Q: The target is bacterial dTDP-D-glucose 4,6-dehydratase RmlB, with this sequence: MKILVTGGAGFIGSAVVRHIINNTQDSVVNVDKLTYAGNLESLADVSDSERYVFEHADICDAAAMAQIFAQHQPDAVMPPGC

The starting minibinder is: MRIRIRVVGEEVEITMVMDGEEVTFKFPMDPRDRRLAERLAKAFKGKEVSAEDLVRAMRELGEEVDEEEFIREPKGNFQVILFLKRFEELKRLQ

In silico complex, binder last:
Amino acid sequence: MKILVTGGAGFIGSAVVRHIINNTQDSVVNVDKLTYAGNLESLADVSDSERYVFEHADICDAAAMAQIFAQHQPDAVMPPGC
Amino acid sequence: MRIRIRVVGEEVEITMVMDGEEVTFKFPMDPRDRRLAERLAKAFKGKEVSAEDLVRAMRELGEEVDEEEFIREPKGNFQVILFLKRFEELKRLQ
């Protein structure tokens, strides 16, 4: 299963990404715009996984999100509202 | 939104309370984030605190904080965690 996670570079979001990669066989598409508090270093231990993909995008950008959905076709998506 | 942080072994337990709903789940964190969670849990003595108090405490500890995660759009984080909890429950019912 491929799961789209938004904000996966944040404190909680990165723990969610690490949980999925380290404790399941599922795949992650991490979508984050890397604002002031974004931190990709917290994902260093999973960033080399074949099941992890990072997309630098704003979830409020409908065109960018449409392209991400078309490209990755995630099976489960829970984007926060804009 | 109110938040409670506990550290149990190598995992961090996070409880979020919003709109009369409560979601709790545990996940492993890397050693750096786990140490931050331990300091926060100790500072708050395992009690629920406001998102603003959490952000203030993280900043006092020298951390960069994503306010969208906790203050500006906390509902998104709550829904992501609730979704993952439900998703894991559905997988266990296999």
């Amino acid at each position: 299963m491929k799961i789209l996670v938004t904000g996966g570079a944040g404190f909680i979001g990165s723990a969610v990404v690490r949980h999925i990669i380290n404790n399941t066989q599922d795949s992650v598409v991490n979508v984050d715009k890397l604002t002031y508090a974004g931190n990709l270093e917290s994902l260093a231990d999973v960033s080399d996984s074949e099941r992890y993909v990072f997309e630098h995008a704003d979830i409020c950008d409908a065109a960018a999100m449409a392209q991400i959905f078309a490209q990755h076709q995630p099976d489960a998506v829970m984007p926060p509202g804009c | 939104m109110r938040i409670r942080i506990r550290v149990v072994g190598e995992e961090v337990e996070i409880t979020m309370v919003m709109d009369g709903e409560e979601v709790t789940f545990k996940f492993p964190m890397d050693p750096r984030d786990r140490r931050l969670a331990e300091r926060l849990a100790k500072a708050f003595k395992g009690k629920e605190v406001s998102a603003e108090d959490l952000v203030r405490a993280m900043r006092e500890l020298g951390e960069e904080v994503d306010e969208e995660e906790f203050i500006r759009e906390p509902k998104g984080n709550f829904q992501v965690i609730l979704f993952l909890k439900r998703f894991e429950e559905l997988k266990r019912l296999q």

A: All structures and binding effects here are predictions, with no binder made or measured.

Q: What does Phe27→Ala do in the binder's third strand?

A: It is predicted to boost binding greatly. The starting design has no reliable placement on the target, whereas Ala27 settles against target helix residues Ala15, Arg18 and His19. A methyl group may let the strand approach where a bulky ring would not fit. This variant becomes the parent sequence.

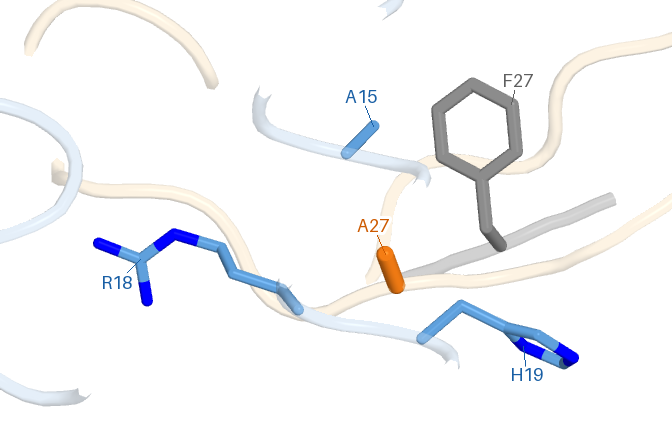
Phe27→Ala is shown with the old side chain gray, the new one orange, and target Ala15, Arg18 and His19 blue. These views use one predicted model apiece and draw its polar contacts as dashes; a bond that most other predictions lack is treated as absent in the text.

Q: What about Met58→Leu in the second helix?

A: This variant is far less likely to bind, by the model, and is dropped. Met58 rests against target Phe11, but with leucine no dependable complex emerges. Both side chains are hydrophobic, so shape may matter, though the contacts do not show how.

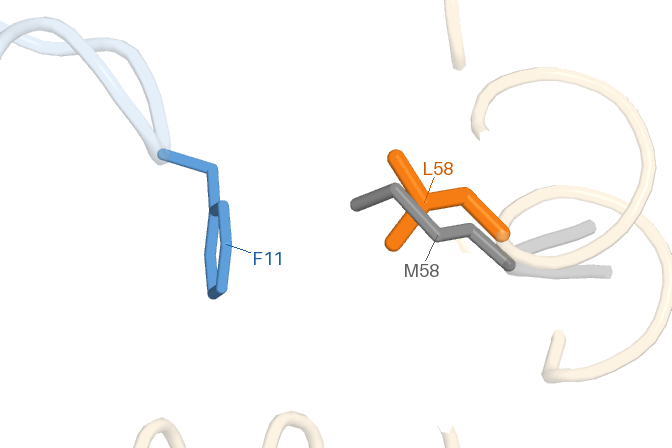
Met58→Leu is overlaid on the parent's pose beside target Phe11.

Q: How does Asp33→Thr + Leu84→Phe fare, in the first and third helices?

A: The pair is expected to reduce affinity sharply, so the parent sequence stays. In the parent, Asp33 lies against target Phe11, and Leu84 against target Ile3 and Ile20. The variant cannot be placed with confidence. The larger ring might crowd those isoleucines, but either substitution could be responsible.

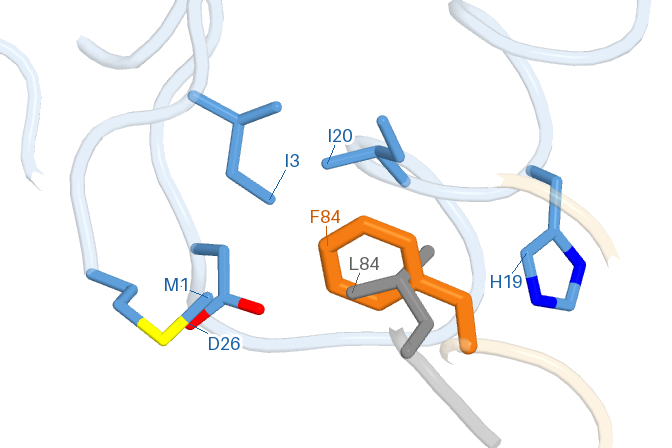
Leu84→Phe appears with target Met1, Ile3, His19, Ile20 and Asp26.

Q: And Lys26→Met + Glu64→Asn, in the third strand and a loop?

A: Together they are predicted to diminish binding, and neither is kept. Lys26 makes a backbone hydrogen bond to target His19, while Met26 only grazes His19 and Asn23. Position 64 shifts its faint contact from target Ala37 to Thr35 and Tyr36. Binder Ala27 also loses its packing with target His19, and binder Asp66 with target Tyr36, suggesting that both regions loosen.

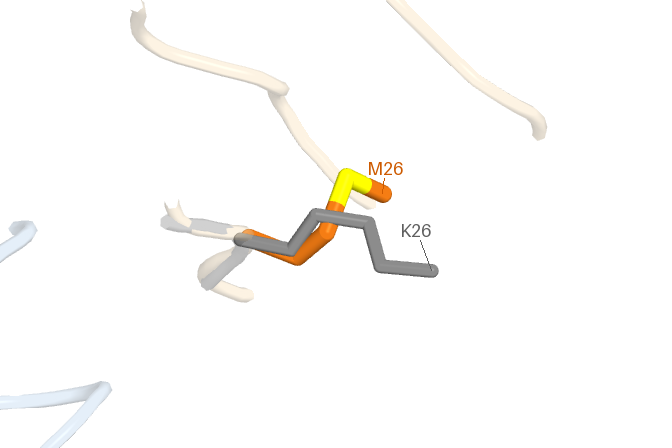
Lys26→Met is shown with no target residue near enough to draw.

Q: What follows from Phe25→Tyr + Glu69→Lys, in the third strand and third helix?

A: By the model, binding becomes much less likely, and the pair is discarded. Phe25 sits against target Ala15, Val16 and His19, while Glu69 meets target Gly10 and hydrogen bonds to the Phe11 backbone. The variant has no convincing bound arrangement. Burying a hydroxyl or reversing a charge could each be costly.

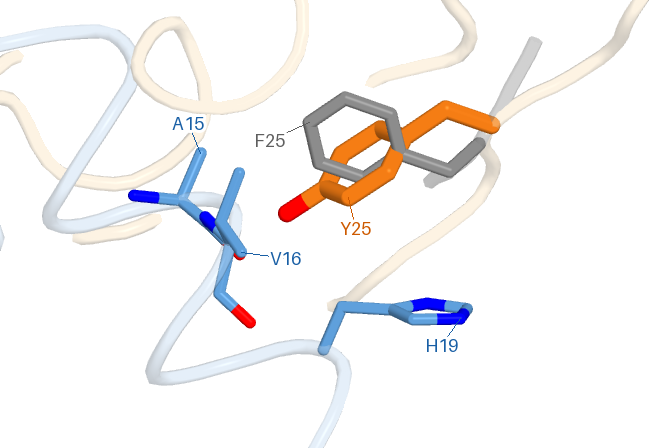
Phe25→Tyr is superimposed on the parent's pose with target Ala15, Val16 and His19.

Q: What happens with Pro74→Ala in the third helix?

A: It is expected to enhance affinity greatly, giving a new parent sequence. Pro74 has no lasting target contact, and Ala74 only brushes target Ile12. Elsewhere, binder Met16 gains packing with target Ile12, binder Val80 meets target Val5, and binder Asn77 hydrogen bonds to the target's Gly13 backbone. Binder Ile5 and Met29 leave target Phe11 and Ala15, respectively. Proline disrupts helical hydrogen bonding, so its removal probably seats the whole helix better.

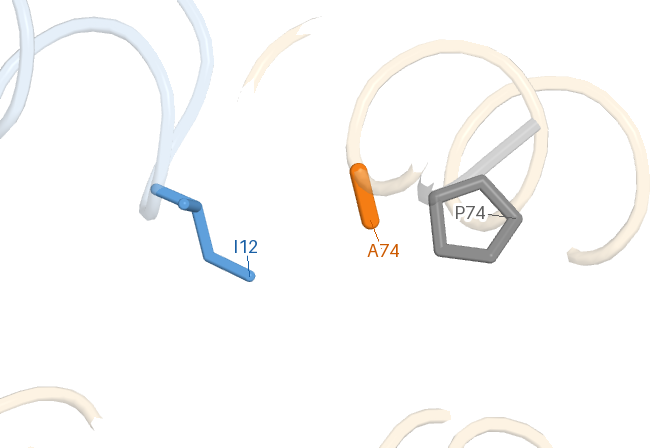
Pro74→Ala is drawn beside target Ile12.

Q: How about Arg32→Glu in the first helix?

A: Predicted binding is about the same, and the parent sequence stands. Arg32 only skims target Asn39, and glutamate finds no regular partner, so this charge seems peripheral.

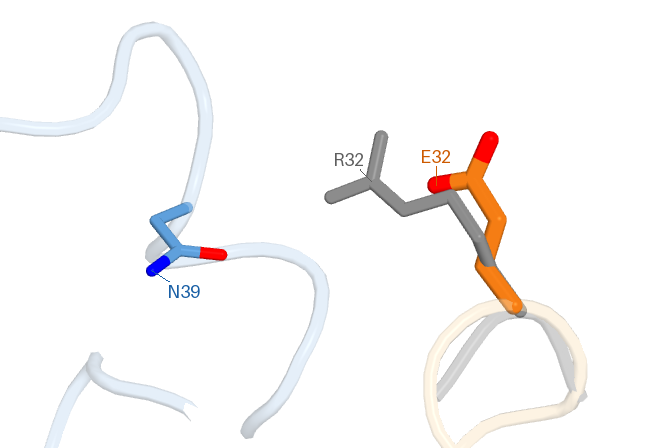
Arg32→Glu appears with target Asn39.

Q: And Glu69→His in the third helix?

A: Expected affinity hardly moves, so glutamate stays. Glu69 lightly touches target Lys33 and Thr35 in this parent, whereas histidine leans on target Tyr36. One modest contact may replace another.

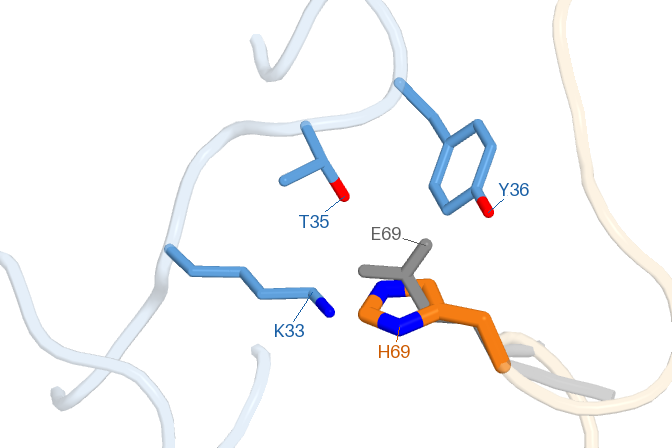
Glu69→His is shown with target Lys33, Thr35 and Tyr36.

Q: What does Met58→Ile do in the second helix?

A: It leaves modelled binding essentially unchanged and is not adopted. Position 58 loses its packing with target Phe11, and binder Met16 with target Ile12, while binder Arg72 gains target Ile59. The methionine contact thus looks dispensable, leaving the leucine result on the earlier parent unexplained.

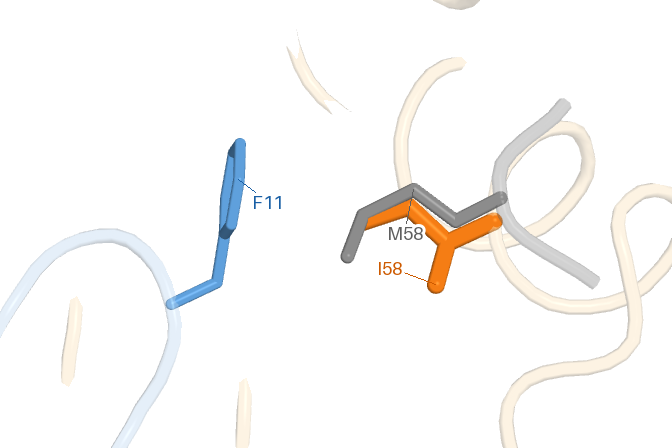
Met58→Ile is drawn with target Phe11.

Q: What about Lys26→Arg + Arg32→Lys, in the third strand and first helix?

A: The variant is about as likely to bind, by the model, and the parent sequence remains. Both substitutions preserve charge. Arg26 keeps the backbone hydrogen bond to target His19, and Lys32 gives up only a glancing touch on target Asn39.

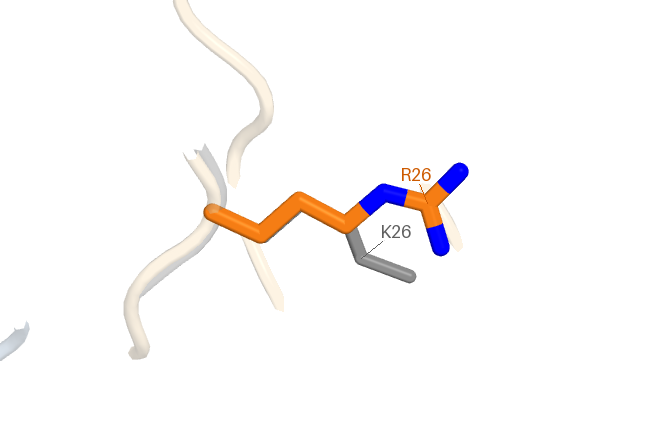
Lys26→Arg appears with no target residue within drawing range.

Q: How does Glu69→Asp + Asn77→Val fare in the third helix?

A: It is predicted to diminish binding severely and is rejected. Asp69 gains a salt bridge with target Lys33 and a hydrogen bond to Thr35. The binder's new Val77 still contacts target Ile12 and Val16, but cannot make asparagine's hydrogen bonds to the Thr6 and Gly13 backbone. Binder Val80 also leaves target Val5 and Val16. These losses may outweigh the gains, though the pair isolates neither substitution.

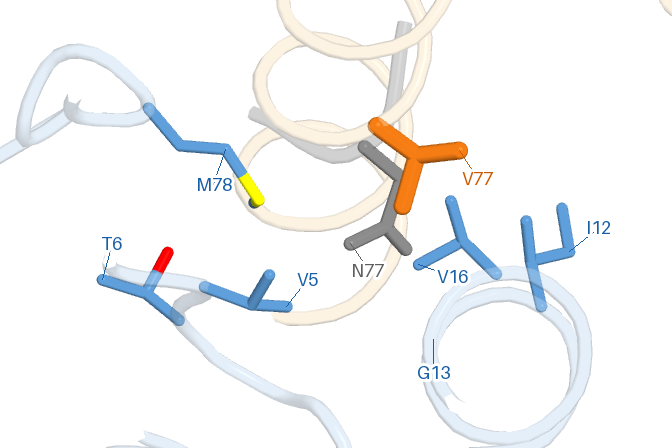
Asn77→Val is shown among target Val5, Thr6, Ile12, Gly13, Val16 and Met78.

Q: And Asn77→Ile alone?

A: This is expected to reduce affinity steeply, so asparagine stays. Isoleucine lies against target Ile12, Gly13 and Val16, but both hydrogen bonds disappear, as does binder Val80's contact with target Val16. New packing of binder Ile5 on target Phe11 and binder Val65 on target Tyr36 apparently cannot compensate. A hydrocarbon here probably covers polar backbone groups without satisfying them.

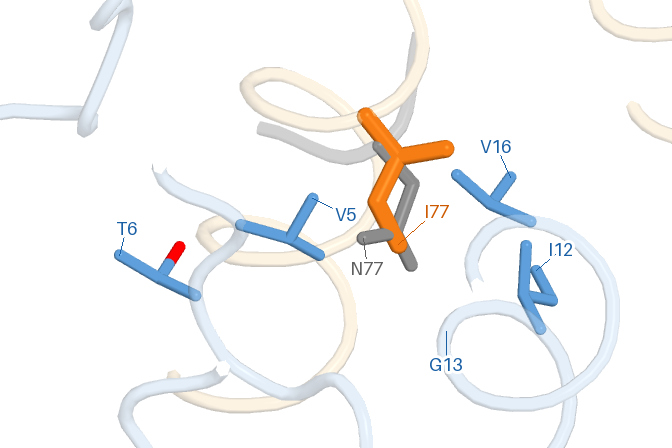
Asn77→Ile appears among target Val5, Thr6, Ile12, Gly13 and Val16.

Q: What comes of Lys26→Glu in the third strand?

A: Computed affinity stays about level, and the substitution is not kept. The hydrogen bond to target His19 survives, although binder Met16 loses target Ile12. That bond uses the binder's backbone, which may explain why either charge is tolerated.

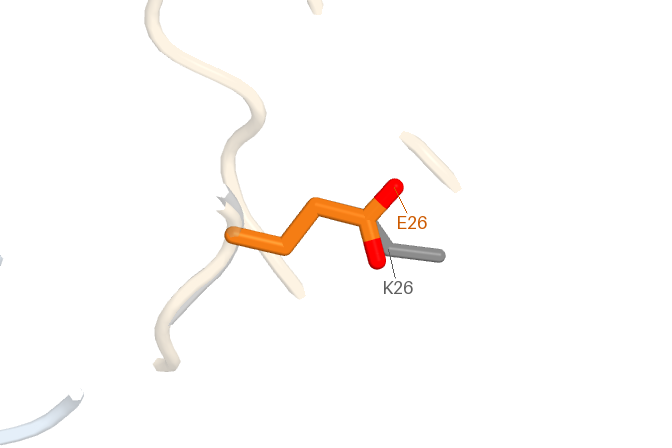
Lys26→Glu is drawn without target residues, as none is close enough.

Q: How about Val80→Ile in the third helix?

A: The model makes this variant less likely to bind, so valine remains. Val80 nestles among target Val5, Val16 and Val77, while isoleucine contacts target Val5 and Met78. Binder Gln79 and Phe83 also reach Met78, but binder Asn77 loses both hydrogen bonds to the target backbone. The extra carbon may push the helix out of position.

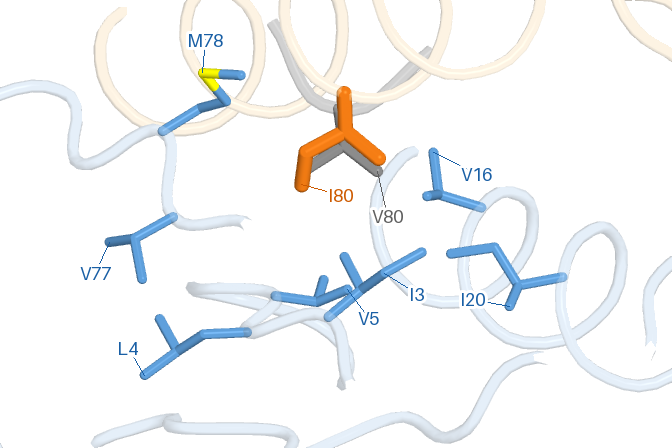
Val80→Ile is shown with target Ile3, Leu4, Val5, Val16, Ile20, Val77 and Met78.

Q: What does Asn77→Tyr do in that helix?

A: It is predicted to diminish binding and is set aside. Tyrosine hydrogen bonds to the target backbone at Thr6 and Gly7 instead of Thr6 and Gly13, and its packing extends to target Gly13 and Met78. Binder Glu73 loses target Gly7, and binder Arg72 slides from target Pro80 to Gly81. The ring seems to preserve polar bonding at the price of displacing its neighbours.

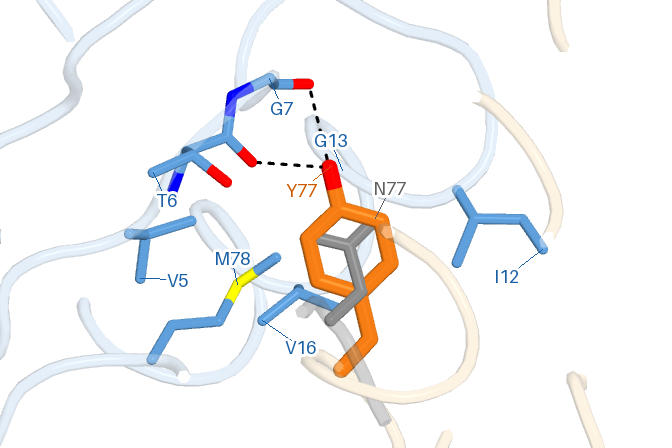
Asn77→Tyr appears with target Val5, Thr6, Gly7, Ile12, Gly13, Val16 and Met78.

Q: And Pro28→Lys + Phe87→Arg, in a loop and the third helix?

A: The pair is expected to enhance affinity, and this variant becomes the parent sequence. Pro28 only grazes target Arg18 and Asn22, whereas Lys28 makes a backbone hydrogen bond to Arg18. Arg87 retains phenylalanine's contact with target Met1 and adds a salt bridge to target Asp26. Binder Met29 regains target Ala15, while binder Ala27 and Leu84 lose target His19 and Ile3, respectively. Either new polar link could contribute.

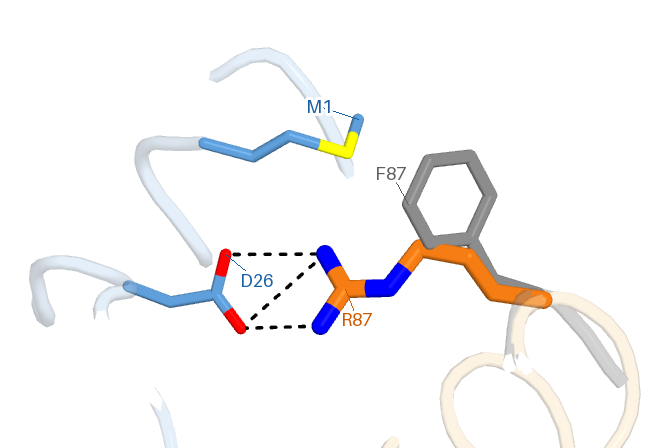
Phe87→Arg is drawn beside target Met1 and Asp26.

Q: What happens with Phe25→Ala in the third strand?

A: Little change in binding is predicted, and phenylalanine is retained. Alanine keeps target Val16 and His19 but loses Ala15. Binder Ile5 and Ile14 now reach target Phe11, and Ile14 also meets target Ile12, which may make up for the missing ring.

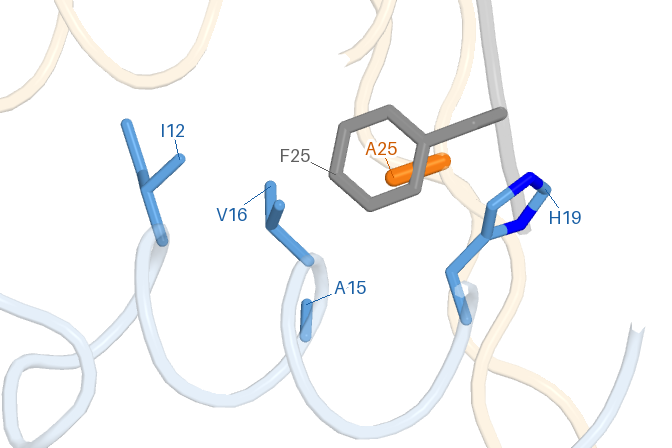
Phe25→Ala is shown with target Ile12, Ala15, Val16 and His19.

Q: How does Asn77→His fare in the third helix?

A: Modelled affinity is comparable, so the parent sequence holds. Histidine keeps the hydrogen bond to the target's Thr6 backbone and the packing with Ile12 and Val16, but simply rests against Gly13. Binder Val80 trades target Val16 and Val77 for Met78, which binder Gln79 and Phe83 also contact. A hydrogen-bonding side chain smaller than tyrosine appears to suit this site.

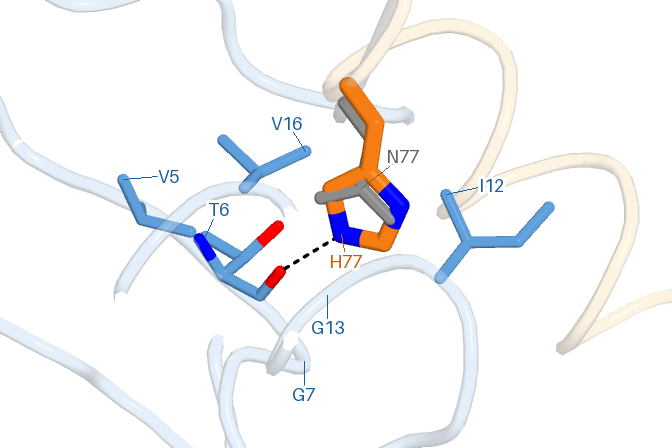
Asn77→His appears among target Val5, Thr6, Gly7, Ile12, Gly13 and Val16.

Q: What about Arg87→Glu in the same helix?

A: By the model, binding is about equally likely, and arginine stays. Glutamate loses the salt bridge to target Asp26 but still lies against target Met1, and binder Leu84 recovers target Ile3. The bridge therefore seems optional, and the earlier pair's gain cannot simply be assigned to it.

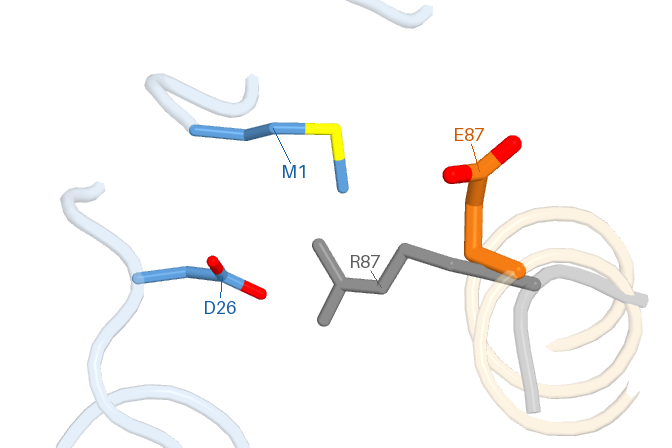
Arg87→Glu is drawn with target Met1 and Asp26.

Q: Which design comes out best overall?

A: The one carrying Phe27→Ala + Pro28→Lys + Pro74→Ala + Phe87→Arg. It has a confidently modelled interface and is predicted to be far more likely to bind than the start.

Its sequence is: MRIRIRVVGEEVEITMVMDGEEVTFKAKMDPRDRRLAERLAKAFKGKEVSAEDLVRAMRELGEEVDEEEFIREAKGNFQVILFLKRREELKRLQ

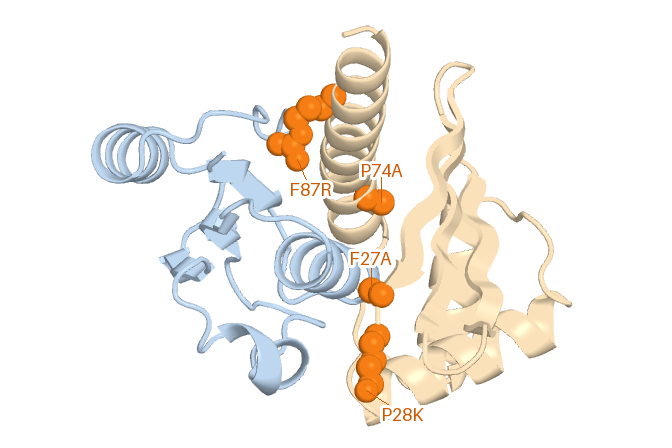
The whole final complex shows the target in pale blue and the binder in pale orange, with side chains that differ from the start as orange spheres.

Q: What does this target want from a binder?

A: The predictions favor a closely seated third helix, with alanine rather than proline at binder position 74. Position 77 suits asparagine or histidine, which hydrogen bond to the target backbone, and position 80 suits valine against the hydrophobic patch around target Val5 and Val16.

Along the third strand and adjoining loop, they favor a small residue at 27, with backbone hydrogen bonds from 26 and 28 to target His19 and Arg18. Binder Met29, Leu36, Ala37, Leu40 and Met58 give target Phe11 hydrophobic surroundings, while binder positions 26, 32 and 87 accept either charge.

The predictions argue against phenylalanine at 27, leucine at 58, isoleucine at 80, and a purely hydrophobic or very bulky side chain at 77. Extra packing appears a poor trade when it leaves position 77 without a hydrogen bond to the target backbone.